User: Which surface of the CHRD domain-containing protein from Variovorax does this minibinder cover?

Target: MPDPARPTLRRRIALFGAALAALAAAGCSRVPRFGMSAPPTEPPSKEPPTWFVADCWLGTEDVVPPHKGKAGGSAAGTLTLATGVFEWRVNAARLSGPATVVGFYGPAATGSNGPLAIQLPLPSEGEPRNDGTGAGYERTGTNRLTPAQMADLMAGLWYVSVSTQAWPGGEVRGQLKRSTWGVHGG

Starting binder: MKIEEISESKAERFFRLLNGVFRLFTYVFPDKFRLYFALDGKYYRVTADTKEEIEAFKERQAAL

This is the structural model for those sequences.
Amino acid sequence: MPDPARPTLRRRIALFGAALAALAAAGCSRVPRFGMSAPPTEPPSKEPPTWFVADCWLGTEDVVPPHKGKAGGSAAGTLTLATGVFEWRVNAARLSGPATVVGFYGPAATGSNGPLAIQLPLPSEGEPRNDGTGAGYERTGTNRLTPAQMADLMAGLWYVSVSTQAWPGGEVRGQLKRSTWGVHGG
Amino acid sequence: MKIEEISESKAERFFRLLNGVFRLFTYVFPDKFRLYFALDGKYYRVTADTKEEIEAFKERQAAL
């Protein structure tokens, strides 16, 4: 694959930051906390994380047992560690029919099935979603997790599954894993 | 793969879902994969034909 998007994108982003904003003058070429005395407001020890962020793609190949199909999706969520509040988003497209059960499941590792931990709401009857055929799913929500559920999620033992009539054990699935990009303190 | 700047009003729907903490998320359409991210006060949307292209982009950005 030619790599024009990779160098072009980095150059475009860097150019936006450097050329347009006079970033070189403002940045002084240093990360604010690198090589400087600790800011007075920093804790005396390493700060504990304030949240845990997880995401995944959903695919038919990730269902146990796996199957072939065109359906796919994604999921993401942010867990606020101090409260146990988990804010999430799940979408799926090209499902074989309307979703019948959508949920977070666990504890289970990749390759194993686990119990339903949280059942997610289904769309209104007959409302098409992101695929224009009535076979999509898109929902956001917030749930307070128990300490055991928080531990399972943070250990990578939660997965998302979208079931349909054709695939009552799940049409698409993905293992929620800690996201390492775009997260401060990550 | 296509990369577009999007308005703050379009981005707000997606970034509000993550409580402002996570500046990036993925989204699947029937024949496309999308990634929304924020950089230097601006919002962007990546559209790709495969999730692998999106993951490669995420890895390149994480290296910056």

Expert: It covers mostly beta strands and nearby loops, including the target's Trp57 and Trp181. The binder's second strand makes backbone hydrogen bonds to target Ser74, Arg89 and Asn91. Every structure and outcome here is computed, with each effect judged from a predicted interface and nothing measured in a lab. Each round is compared with the baseline, the best design so far.

User: The first round is Y27G. In the binder's second strand, Tyr27 touches target Arg89, Asn91 and Glu138, hydrogen bonding to the last. What happens?

Expert: Predicted binding is about unchanged, so the baseline stays. Glycine only grazes the target, the pose shifts, and binder Arg13 loses its salt bridge to target Glu138. The contacts don't explain this tolerance.

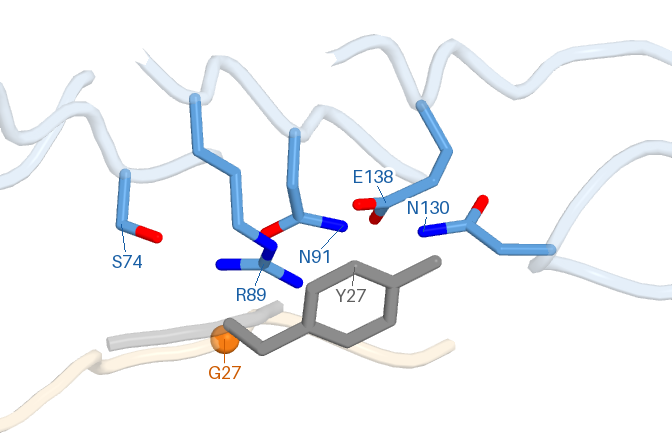
Y27G near target Arg89, Asn91 and Glu138, with the old side chain gray, the new orange and target residues blue. These views use one predicted model apiece and draw its polar contacts as dashes; a bond that most other predictions lack is treated as absent in the text.

User: What about V28S with K58I? Binder Val28, in the second strand, contacts target Trp57, Gly72, Gly73 and Asn91. Binder Lys58, in the second helix, forms a salt bridge with target Asp55 and leans on Trp181.

Expert: Expected affinity is much the same, and neither edit is kept. The binder adopts a different pose, where Ser28 has no lasting contact and Ile58 brushes target Thr180 and Trp181.

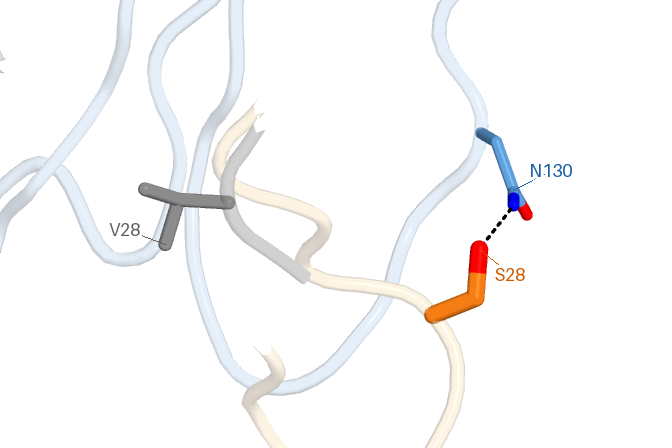
V28S, shown with target Asn130.

User: And L35D? In the binder's third strand, Leu35 rests against target Trp181.

Expert: Predicted binding is greatly reduced, and no reliable pose emerges. Burying a charge against the indole ring is probably costly.

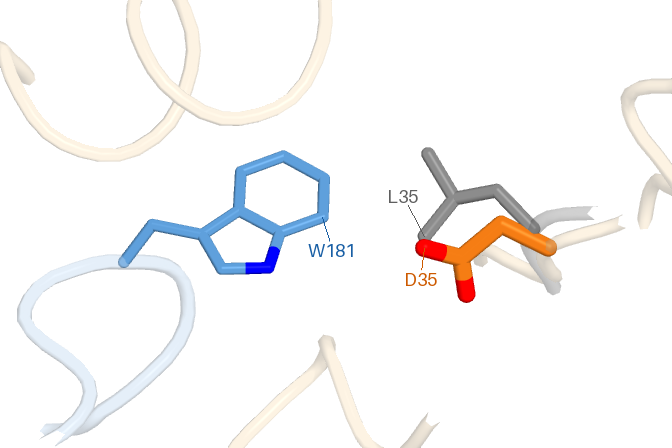
L35D overlaid on the baseline pose, with target Trp181.

User: How does K58W fare, replacing the binder lysine that meets target Asp55 and Trp181?

Expert: It is expected to reduce affinity. The binder cannot be placed with confidence. Bulk may matter more than lost charge, since isoleucine was tolerated here alongside V28S.

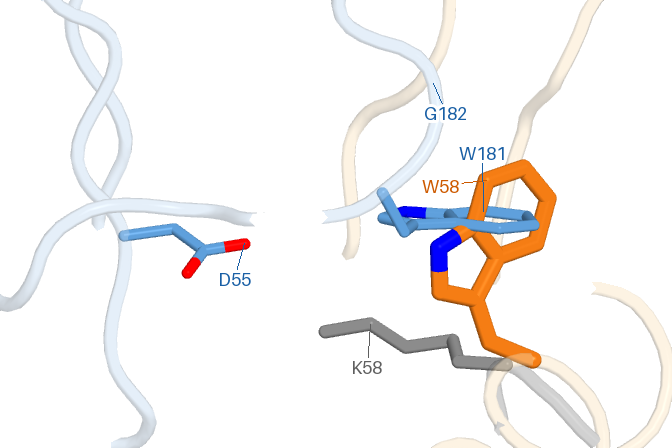
K58W overlaid on the baseline pose, with target Asp55, Trp181 and Gly182.

User: Glu55, in the binder's second helix, lies against target Trp57 and hydrogen bonds to it. What does E55K do?

Expert: Predicted binding is reduced, with the pose left uncertain. A likely reason is that lysine's side chain cannot accept a hydrogen bond from the indole.

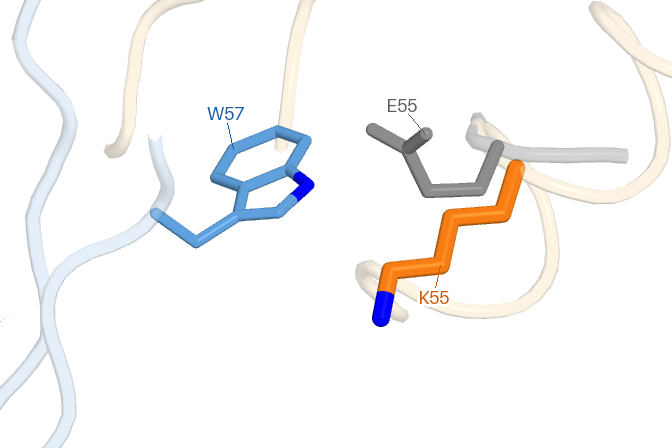
E55K overlaid on the baseline pose, with target Trp57.

User: In the same helix, Lys51 touches target Trp57 and forms a salt bridge with target Glu61. What about K51L?

Expert: This edit is expected to reduce affinity sharply. There is no dependable pose to inspect, but leucine cannot pair with glutamate, which suggests that hydrophobic contact alone is insufficient here.

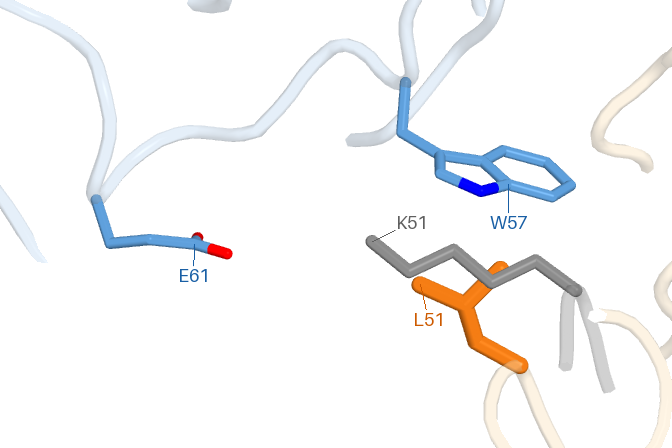
K51L with target Trp57 and Glu61.

User: The next round combines L24G and L64M. Binder Leu24, in the second strand, contacts target Trp181, while the binder's terminal Leu64 has no stable contact.

Expert: Predicted binding is improved, and both edits enter the baseline. Gly24 scarcely reaches Trp181, and Met64 stays free. In the shifted pose, binder Leu17, Arg23 and Pro30 gain contacts with target Glu87, Trp181 and Thr133, respectively, while binder Thr26 and Tyr27 lose theirs with target Arg89. Glycine may let the strand settle differently, but neither edit is tested alone.

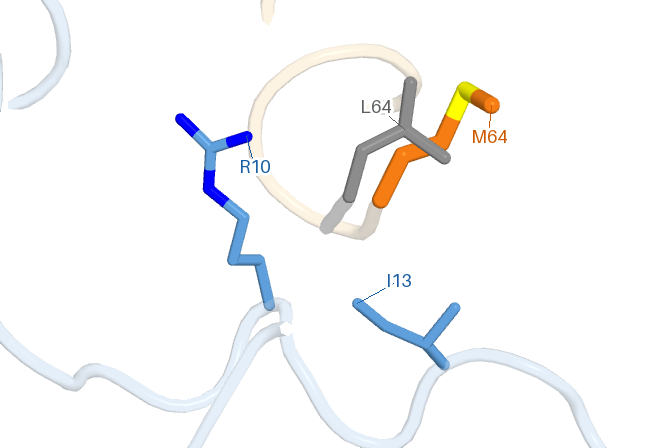
L64M with target Arg10 and Ile13.

User: What follows from F22N with F33R? Binder Phe22, in a loop, sits on target Val53 and Ala76, and binder Phe33, in the third strand, on target Trp57.

Expert: The pair greatly reduces predicted binding and yields no trustworthy pose. Polar replacements probably suit these hydrophobic patches poorly, though their separate effects are unknown.

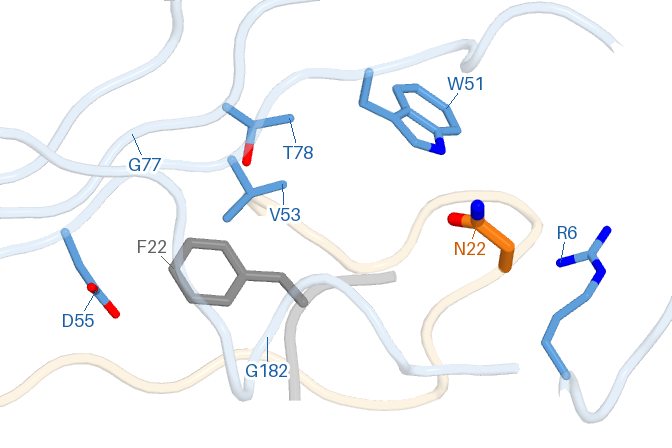
F22N overlaid on the baseline pose, with target Trp51, Val53 and Gly77.

User: And V21M with T26W? Binder Val21, in a loop, touches target Trp51 and Val183. Binder Thr26, in the second strand, touches target Trp57 and hydrogen bonds to Ser74 through backbone and side chain.

Expert: Together they are expected to reduce affinity. The pose shifts, and Met21 retains only Trp51. Trp26 spreads over target Asp55, Cys56 and Trp57 but keeps only the backbone bond to Ser74. Either loss could contribute.

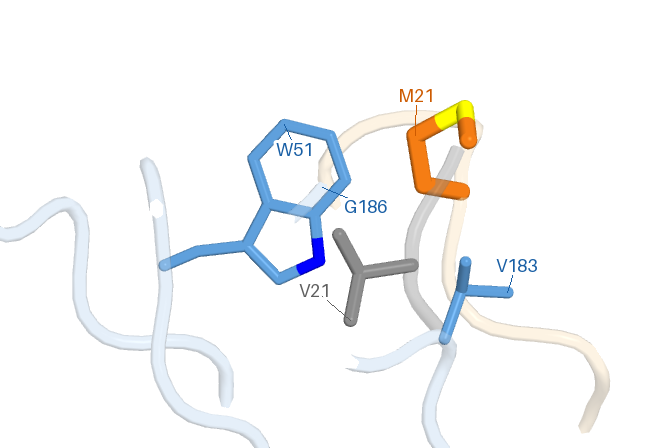
V21M with target Trp51, Val183 and Gly186.

User: Pro30, in a binder loop, lies against target Ala93, Arg94, Asp131 and Thr133. What does P30G do?

Expert: It is expected to enhance affinity and joins the baseline. Gly30 only skims Ala93 and Arg94, but the pose shifts and binder Asp31 now rests on Arg94. A more flexible loop may let that acidic neighbor approach the arginine.

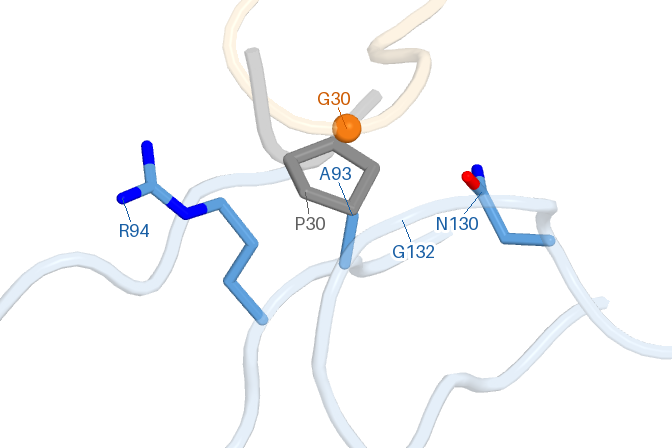
P30G with target Ala93, Arg94 and Asn130.

User: What about K58G? Binder Lys58 now lies against target Trp181 and shares a backbone hydrogen bond with it.

Expert: Predicted binding is reduced. Glycine hardly meets Trp181, although binder Phe22 reaches it as the pose shifts. Taken with isoleucine and tryptophan, this suggests that a medium-length aliphatic stretch fits best.

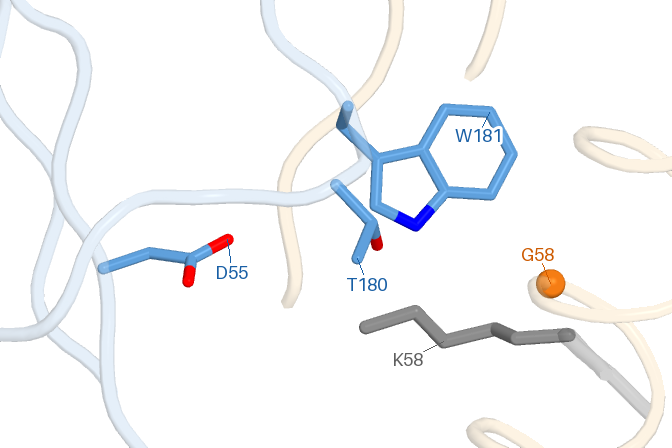
K58G with target Asp55, Thr180 and Trp181.

User: And F29Y? In the binder's second strand, Phe29 just grazes target Asn130.

Expert: Predicted binding is essentially unchanged, so phenylalanine stays. Tyrosine finds no consistent partner in the shifted pose, suggesting a peripheral position.

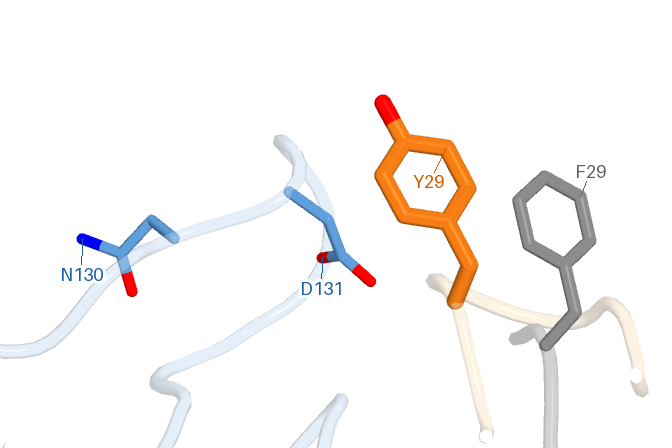
F29Y with target Asn130 and Asp131.

User: This round pairs E12N with E55H. Glu12, in the binder's first helix, has no stable contact, while binder Glu55 hydrogen bonds to target Trp57.

Expert: These edits are expected to reduce affinity. The pose shifts, and neither new residue holds a contact. Losing the Trp57 bond would fit the E55K result, though E12N may contribute.

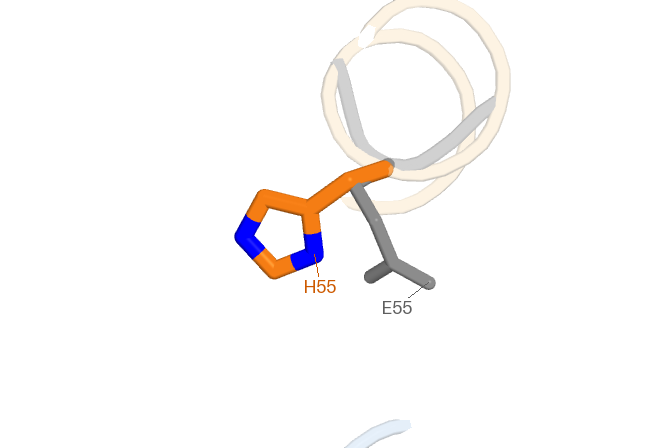
E55H, with no target residue close enough to draw.

User: What does K42R do? Lys42, in the binder's fourth strand, has no regular target partner.

Expert: Predicted affinity stays about level, and the edit is not kept. The pose shifts and Arg42 lies near target Arg10, with no evident penalty from the like charges.

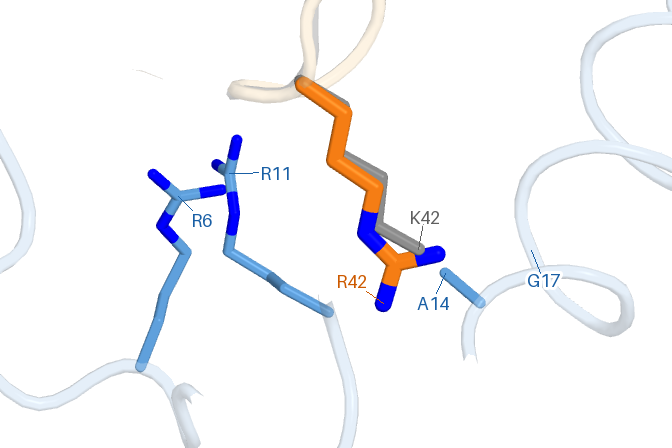
K42R with target Arg6, Arg11 and Ala14.

User: And E55P with Q61H? In the binder's second helix, Glu55 hydrogen bonds to target Trp57, and Gln61 rests on target Trp181.

Expert: Predicted binding is greatly reduced. In a shifted pose, each new residue makes only faint contact with its tryptophan. Proline removes the hydrogen-bonding side chain and may distort the helix, but the two effects cannot be separated.

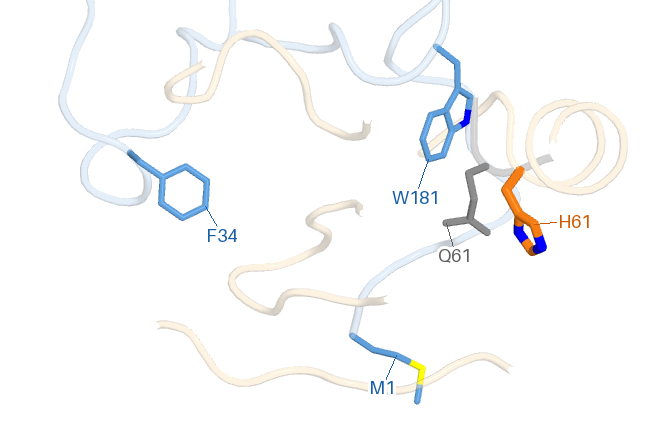
Q61H with target Met1, Phe34 and Trp181.

User: Which design ranks best overall?

Expert: The one carrying L24G, P30G and L64M, whose predicted binding is greatly improved over the start: MKIEEISESKAERFFRLLNGVFRGFTYVFGDKFRLYFALDGKYYRVTADTKEEIEAFKERQAAM

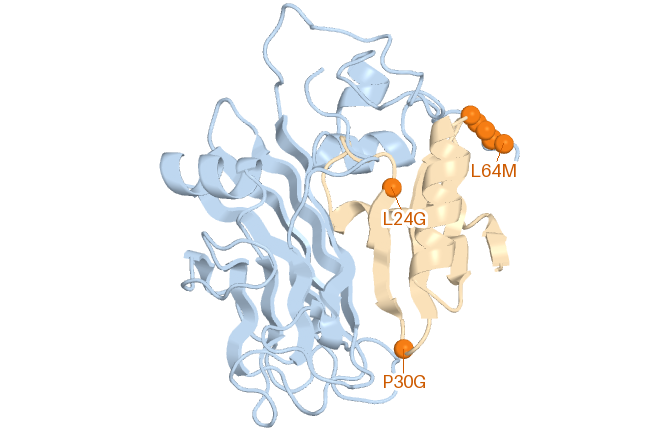
The final complex, with the target pale blue, the binder pale orange and side chains that differ from the start as orange spheres.

User: What does this target want from a binder?

Expert: The predictions favor covering both target tryptophans, Trp57 and Trp181. Around Trp57, the binder supplies hydrophobic Phe33 and Ile54, a hydrogen bond acceptor at Glu55, and a positive Lys51 that also pairs with target Glu61. Around Trp181, it supplies hydrophobic Leu35 and Phe37, with Arg23, Gln61 and the aliphatic stretch of Lys58.

They also favor hydrophobic residues at binder positions 21 and 22 and a small hydroxyl side chain at 26, although that evidence comes from paired edits. The binder's second strand provides backbone hydrogen bonds yet tolerates losing the Tyr27 ring. Glycine is favored at binder position 30, and at 24 in company with Met64.

The predictions disfavor aspartate at binder position 35, leucine at 51, replacing Glu55, glycine or tryptophan at 58, and making both Phe22 and Phe33 polar.